Side-chain substitutions in a nanobody directed at an Arcobacteraceae protein

The target was a dinitrogenase iron-molybdenum cofactor biosynthesis domain-containing protein from Arcobacteraceae.

Target sequence: MNILIPVDCNSRHEAIISAIEEANYWAYIDLDEGRIVNCDFFKDRKEANCWIDYIIVINETDYIVDFKQKEIAVLSANEEKSIDEIVESFLLEKLKPLKC

Starting nanobody, numbered sequentially along the chain: ELQLVESGGGLVQAGGSLTVSCAASGFTLKYYKMHWSRQAPGKERELVATIFFVGITRYADTVKGRFTISRDNAKNTLYLQMNSLKPEDTAMYYCARRDSKNPDNFYWGQGTQVTVSG

Predicted complex (target, then binder):
């Protein structure tokens, strides 16, 4: 499954989730059987040209209508900041789903 | 090897109910976004229901409020409960998962026929 996270830099271990409008990069995370199998970074979200299942945002006001697709779910990080913290909370089902 | 096997289709009268099942093997169903699709004769295949890893469910407008997607992770099985069935719901029903490597492609089962008569 594929997760998209707006982040401040292009390093898996250093990147911190940011507001969509302040994102310097988009982290594209591929999870397979509950493990990170790939982590890529794109400067423009549209350059990913990849399938997206989830988008993680920092709060409810960061929601974008374009992510309201039938096959994309939007989740909110609460106190999680790093990619690995967010993925751990995702797998534990601790991230809050946002409504349309 | 990845396999999806649908079952539980049949003939039902309008206004009736039916549950179809999809047994998954070769992957852990819980970790993947799963779909039910249907195809009536002479029509394009349409997505009718989706269930996400995090338990979010979404439905096509034509079935919303009548159909319920669910799963049993212990049995690695997907379900579609169909209530208030209409003749327009007559179709071959498929469970599906997108191929993670080629997302334009789905893994499909053989399908199970649902026929709704008046």
């Amino acid at each position: 499954m594929n997760i998209l996270i707006p982040v401040d830099c292009n390093s898996r271990h250093e990147a911190i989730i940011s507001a969509i409008e302040e994102a310097n990069y988009w982290a594209y995370i591929d999870l397979d059987e509950g493990r990170i199998v790939n982590c890529d970074f794109f400067k423009d979200r549209k350059e990913a040209n990849c399938w997206i299942d989830y988008i993680i945002v920092i709060n409810e006001t960061d929601y974008i209508v374009d992510f309201k697709q039938k096959e994309i779910a939007v989740l909110s990080a609460n106190e999680e900041k790093s990619i690995d913290e967010i993925v751990e909370s995702f797998l534990l089902e601790k991230l809050k789903p946002l409504k349309c | 090897e990845l396999q999806l096997v649908e079952s539980g289709g049949g003939l039902v009268q309008a206004g009736g109910s039916l549950t179809v099942s999809c047994a998954a093997s070769g992957f852990t169903l819980k970790y993947y976004k799963m779909h039910w699709s249907r195809q009536a004769p002479g029509k394009e295949r349409e997505l009718v229901a989706t269930i996400f890893f995090v338990g979010i469910t979404r439905y096509a407008d034509t079935v919303k409020g009548r159909f319920t997607i669910s799963r049993d992770n212990a049995k690695n099985t997907l379900y579609l409960q169909m209530n208030s069935l209409k003749p327009e719901d007559t179709a071959m029903y498929y469970c599906a998962r997108r191929d993670s490597k080629n997302p334009d492609n789905f893994y499909w089962g053989q399908g199970t026929q649902v026929t709704v008569s008046g």

All structures were computer models, and every effect on binding was predicted from them rather than measured.

The first mutant combined Thr28→Asn in CDR1 with Phe52→Leu in CDR2, and was predicted to bind much more weakly than the starting design. Thr28 had hydrogen-bonded to target Glu33, while the Phe52 ring had rested against target Tyr54, Glu71, Ile72 and Ala73. The mutant could not be placed reliably on the target, so its contacts were unknown. Either substitution could have been responsible, and the starting design remained the best design so far.

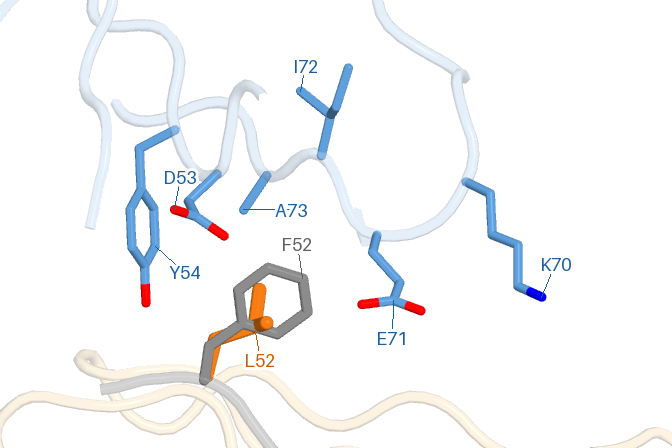
Phe52→Leu near target Tyr54, Glu71, Ile72 and Ala73, with the old side chain in gray, the new one in orange and target residues in blue. In every panel, a dashed line is a polar contact in that particular model; the text follows the consensus of the predictions, so the two can differ.

Tyr31→Ile and Tyr32→Lys, both in CDR1, left predicted binding about the same and were not kept. Tyr31 had lain against target loop residues Glu33 and Gly34, and Tyr32 had hydrogen-bonded to target Asp32 and Glu33. Ile31 only grazed the target's Met1 and Glu33, and Lys32 scarcely reached its Asp32. The hydrogen bonds from binder Thr28 also disappeared, suggesting that this polar network contributed little, perhaps because water could satisfy the same groups.

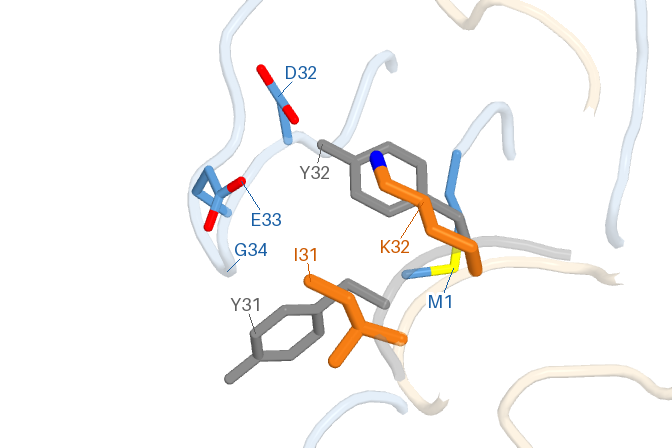
Tyr31→Ile and Tyr32→Lys beside target Met1, Asp32, Glu33 and Gly34.

On its own, Phe52→Val was computed to be highly unfavorable. No dependable model of the complex emerged. Valine is hydrophobic but short and branched, and it probably could not cover the surface that the ring had spanned, from target strand residues Tyr54 and Ala73 to the loop at Glu71 and Ile72. The earlier mutant containing Leu52 was consistent with a need for a broad aromatic face here.

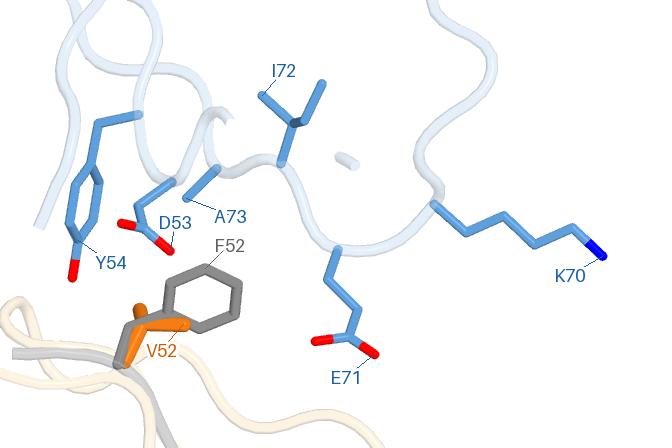
Phe52→Val with target Tyr54, Glu71, Ile72 and Ala73.

The CDR2 substitution Ile56→Leu made no appreciable difference to predicted binding. Isoleucine had sat against target Pro97, whereas leucine, of equal size but differently branched, merely brushed target Ala73. The exact fit against Pro97 therefore seemed dispensable. The best design so far retained Ile56.

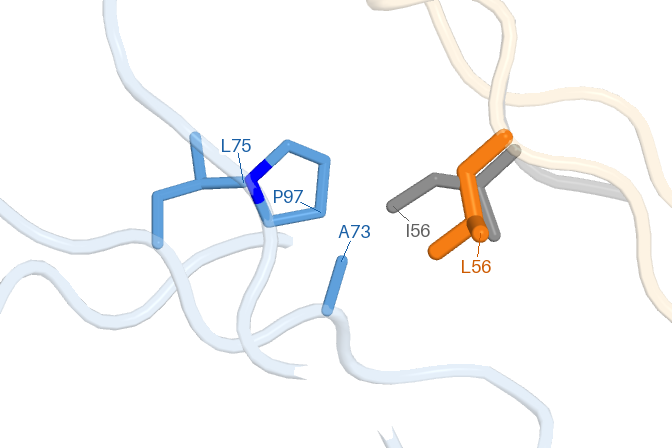
Ile56→Leu near target Ala73, Leu75 and Pro97.

With Phe53→Tyr, also in CDR2, the nanobody was predicted to bind more weakly. Phe53 had nestled among target Met1, Glu93 and the helical residues Phe90 and Leu91, while its backbone hydrogen-bonded to target Tyr54. The mutant's position on the target was uncertain. Tyrosine adds only a hydroxyl group, which may have been costly to strip of water in this largely nonpolar site.

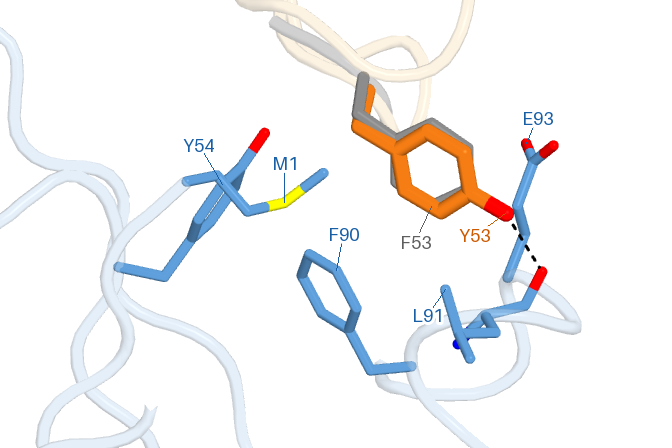
Phe53→Tyr among target Met1, Tyr54, Phe90, Leu91 and Glu93.

Pairing Val54→Thr in CDR2 with Asn105→His in CDR3 weakened predicted binding. Binder Val54 had occupied a hydrophobic patch formed by target Tyr54, Leu75 and Phe90, while Asn105 had made no persistent contact. The new contacts could not be established. Threonine resembles valine in shape but replaces a methyl group with a hydroxyl, so added polarity in the patch was a plausible cause, although an effect of His105 could not be excluded.

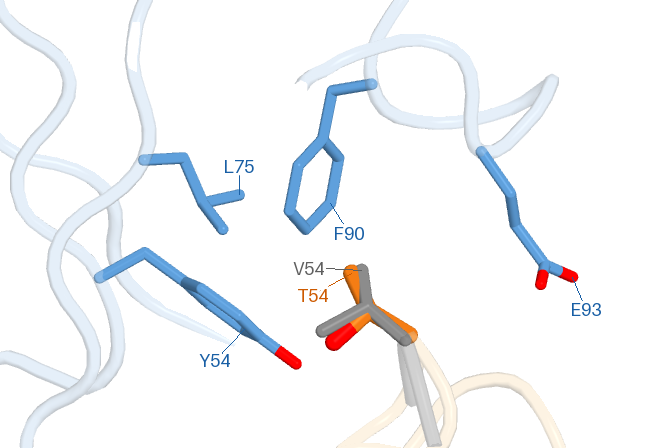
Val54→Thr beside target Tyr54, Leu75 and Phe90.

Arg58→Asn in CDR2 was computed to be roughly neutral and was not carried forward. The arginine had hydrogen-bonded to the target backbone at Gln69, Lys70 and Ile72. Asparagine formed no lasting contact, and packing was also lost between binder Tyr32 and target Glu33, and between binder His35 and target Glu71. The arginine's bonds may have only just repaid the cost of immobilizing and desolvating a long, charged side chain.

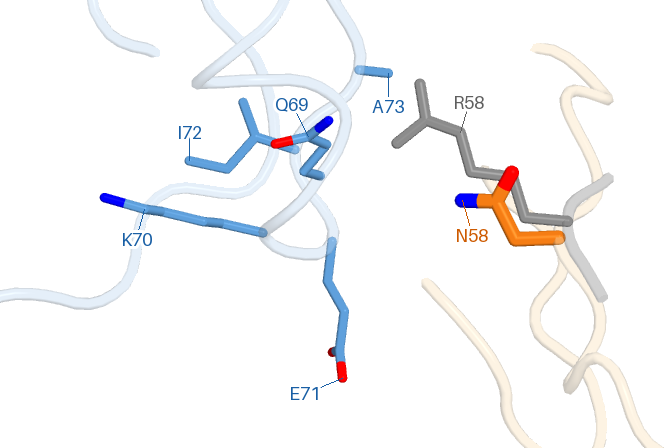
Arg58→Asn alongside the target segment from Gln69 to Ala73.

For the mutant carrying Tyr31→Val and Phe53→Arg, predicted binding was weaker. It lacked both the ring that had met target Glu33 and Gly34 and the one that had met target Met1, Phe90 and Leu91, and its binding geometry was unresolved. Because an earlier mutant had tolerated isoleucine at position 31, a charge in the nonpolar site of Phe53 seemed the likelier cause.

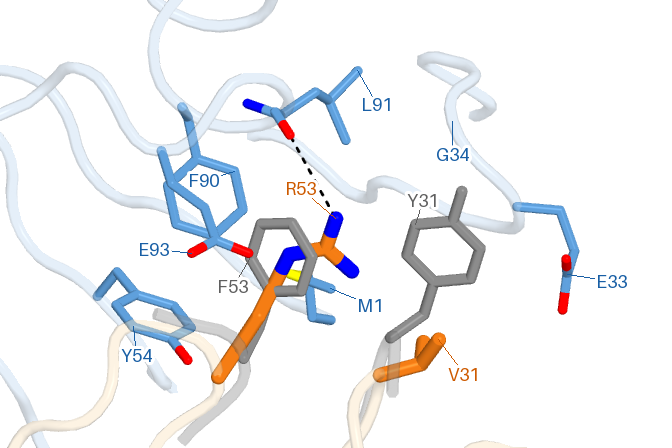
Tyr31→Val and Phe53→Arg with target Met1, Glu33, Gly34, Phe90 and Leu91.

In CDR3, Arg98→Leu was computed to be unfavorable. Arg98 had lain against target Trp51 and formed a salt bridge with target Glu71. The models gave no trustworthy placement for the mutant. Leucine might still offer nonpolar surface to the tryptophan, but it cannot pair with a carboxylate, which could account for the loss.

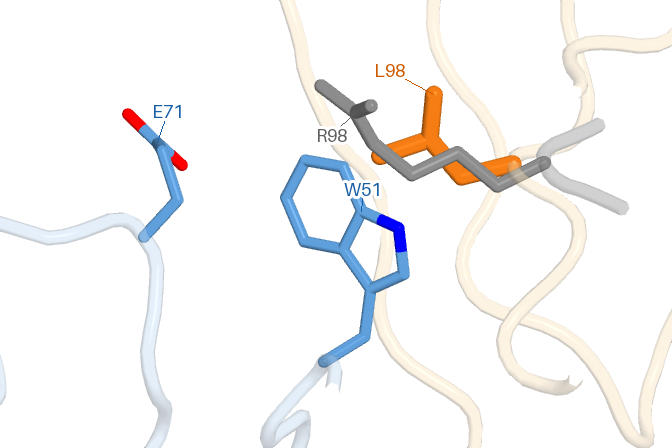
Arg98→Leu near target Trp51 and Glu71.

Lys30→Ile in CDR1, together with Ile56→Glu, gave much weaker predicted binding. Lys30 had had no regular partner on the target, Ile56 had contacted target Pro97, and the mutant yielded no convincing complex. A carboxylate may have been poorly accommodated beside the nonpolar proline, but neither substitution was tested alone.

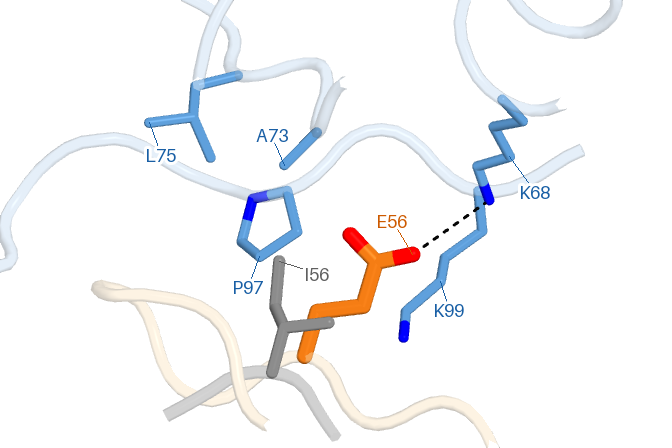
Ile56→Glu with target Ala73, Leu75, Pro97 and Lys99.

A mutant with Val54→Met and Arg98→Lys was predicted to bind more weakly. Its interface could not be modelled with confidence. The longer methionine may have crowded target Tyr54, Leu75 and Phe90, where valine had fitted. Lysine preserved the positive charge but lacked the flat guanidinium group, which may have helped arginine engage target Trp51 and Glu71 together. The two effects could not be separated.

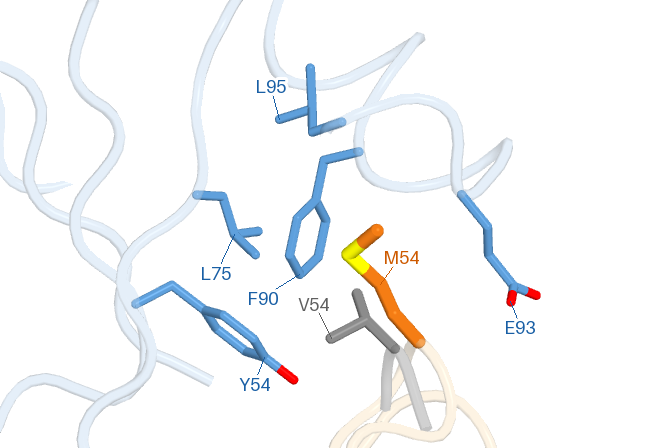
Val54→Met among target Tyr54, Leu75, Phe90 and Leu95.

When Tyr31→Phe was combined with Val54→Thr, predicted binding was weaker. No reliable structure showed whether Phe31 preserved the contacts with target Glu33 and Gly34. Thr54 had now appeared in two unfavorable mutants with different partners, strengthening the inference that the target patch around Leu75 and Phe90 disfavored a hydroxyl group.

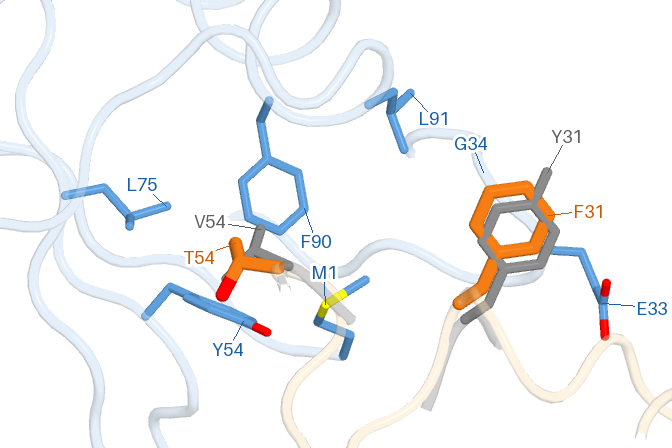
Tyr31→Phe and Val54→Thr with target Glu33, Gly34, Tyr54, Leu75 and Phe90.

The combination of Lys33→Leu in CDR1 and Phe52→Val was computed to be strongly unfavorable. Binder Lys33 had formed salt bridges with target Asp53 and Glu71 and a hydrogen bond to the Glu71 backbone, none of which a leucine side chain can make. The mutant had no well-defined bound arrangement. However, Phe52→Val had already caused a large predicted loss alone, so the lysine's own contribution remained unknown.

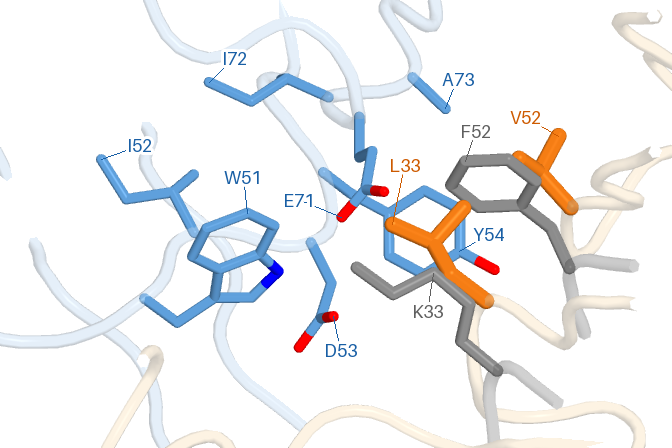
Lys33→Leu and Phe52→Val near target Asp53, Tyr54, Glu71 and Ala73.

Arg98→Gly made predicted binding much weaker. It removed the whole side chain that had engaged target Trp51 and Glu71, and no credible complex was obtained. The penalty exceeded that for leucine, possibly because glycine gave up packing surface as well as charge and made CDR3 more flexible.

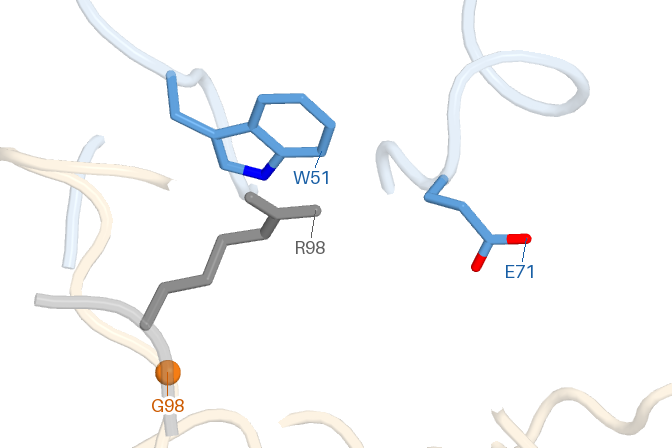
Arg98→Gly beside target Trp51 and Glu71.

With Phe27→Arg in CDR1 and Ile56→Thr in CDR2, the nanobody was predicted to bind more weakly. Phe27 had only skimmed target Glu33, so its contacts explained little, and those of the mutant were indeterminate. Arginine may have disturbed the conformation of CDR1, or threonine may have been too polar for the site against target Pro97.

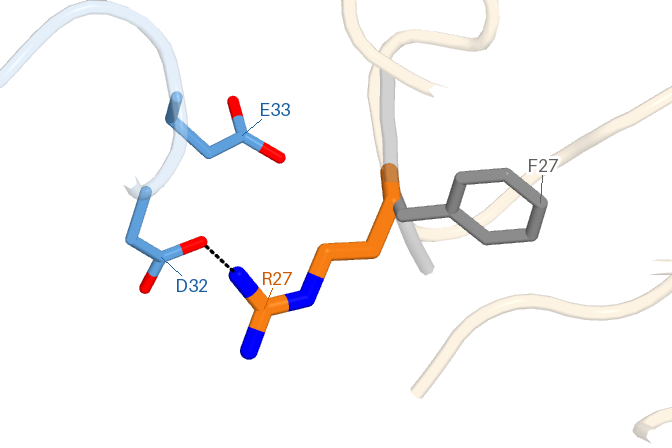
Phe27→Arg near target Asp32 and Glu33.

With Tyr31→Trp in CDR1, the nanobody was predicted to bind much more tightly, and this mutant replaced the starting design as the best design so far. Trp31 kept the contacts with target Glu33 and Gly34 and also reached target Leu91. The larger indole ring thus bridged a loop and a helix, probably extending the hydrophobic contact around binder Phe53. Hydrogen bonds from binder Thr28 to target Glu33 and from binder Tyr32 to target Asp32 were lost, again suggesting that they mattered little.

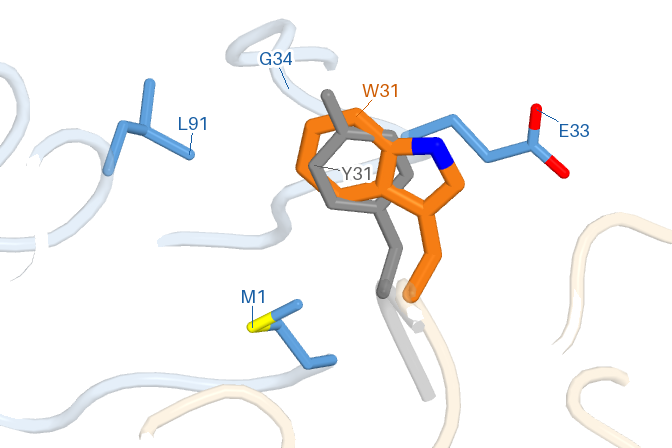
Tyr31→Trp with target Met1, Glu33, Gly34 and Leu91.

Introduced into the Trp31 design, Phe53→Thr was computed to be highly unfavorable and was not retained. Phe53 had still been seated against target Met1, Phe90 and Leu91, whereas the mutant could not be positioned with any certainty. A small polar residue presumably left this site unfilled. Together with the tyrosine and arginine mutants, this pointed to a need for both bulk and nonpolar character.

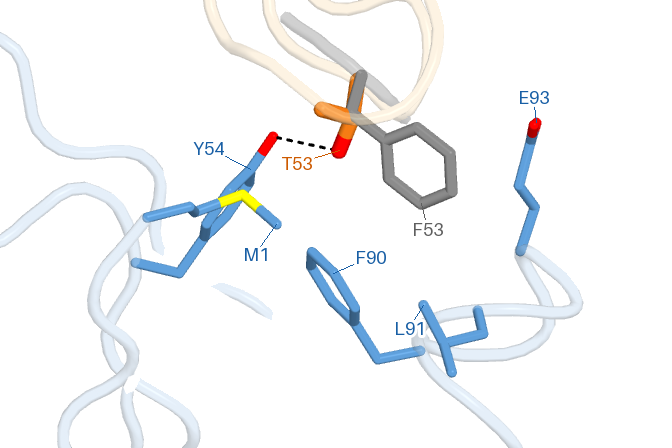
Phe53→Thr among target Met1, Tyr54, Phe90 and Leu91.

Adding Ile56→Val and Arg58→Pro to the Trp31 design gave stronger predicted binding, and both were kept. Val56 maintained the contact with target Pro97 and gained one with target Cys100. Pro58 also settled against Cys100, giving up the arginine's hydrogen bonds to the target backbone at Lys70 and Ile72, while binder Lys33 gained packing against target Glu71. Compact nonpolar residues appeared to suit the target's C-terminal end, and proline may also have stiffened the binder backbone, but neither substitution could be credited separately.

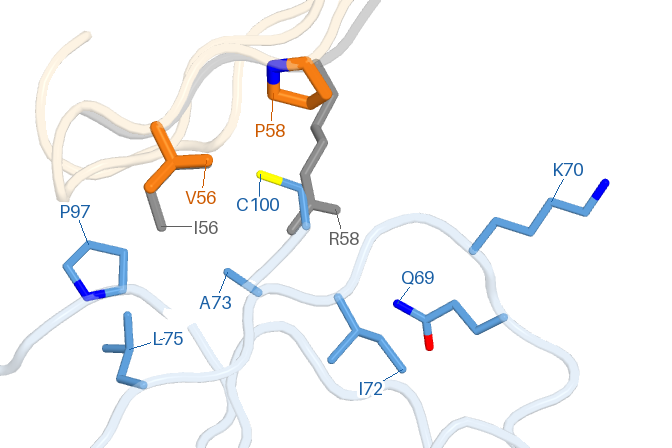
Ile56→Val and Arg58→Pro with target Lys70, Ile72, Pro97 and Cys100.

The best design overall therefore carried Tyr31→Trp, Ile56→Val and Arg58→Pro. It was predicted to bind much more tightly than the starting nanobody, and its interface was modelled with moderate confidence.

Final sequence: ELQLVESGGGLVQAGGSLTVSCAASGFTLKWYKMHWSRQAPGKERELVATIFFVGVTPYADTVKGRFTISRDNAKNTLYLQMNSLKPEDTAMYYCARRDSKNPDNFYWGQGTQVTVSG

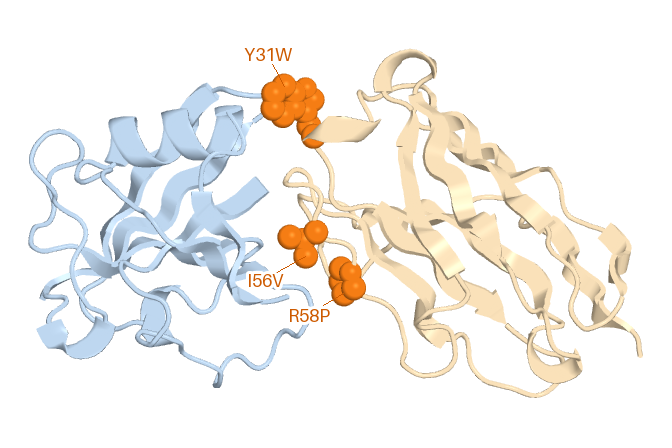
The final complex, with the target in pale blue, the binder in pale orange and the substituted side chains Trp31, Val56 and Pro58 as orange spheres.

Taken together, the predictions favored a binder with a hydrophobic center in CDR2: Phe52 against target Tyr54 and Glu71 to Ala73, Phe53 against target Met1, Phe90 and Leu91, and, on less direct evidence, a small nonpolar Val54 against target Leu75 and Phe90. They favored extending this surface with a large aromatic Trp31 that reached target Leu91, and with the compact pair Val56 and Pro58 near target Pro97 and Cys100. Arg98 was the preferred partner for target Trp51 and Glu71, and binder Lys33 complemented target Asp53, although its value was never isolated. The hydrogen bonds from binder positions 28, 32 and 58 appeared expendable. The changes to avoid, according to the predictions, were shrinking either central phenylalanine, removing the arginine at position 98 and adding polarity at position 53, and probably at 54 and 56 as well.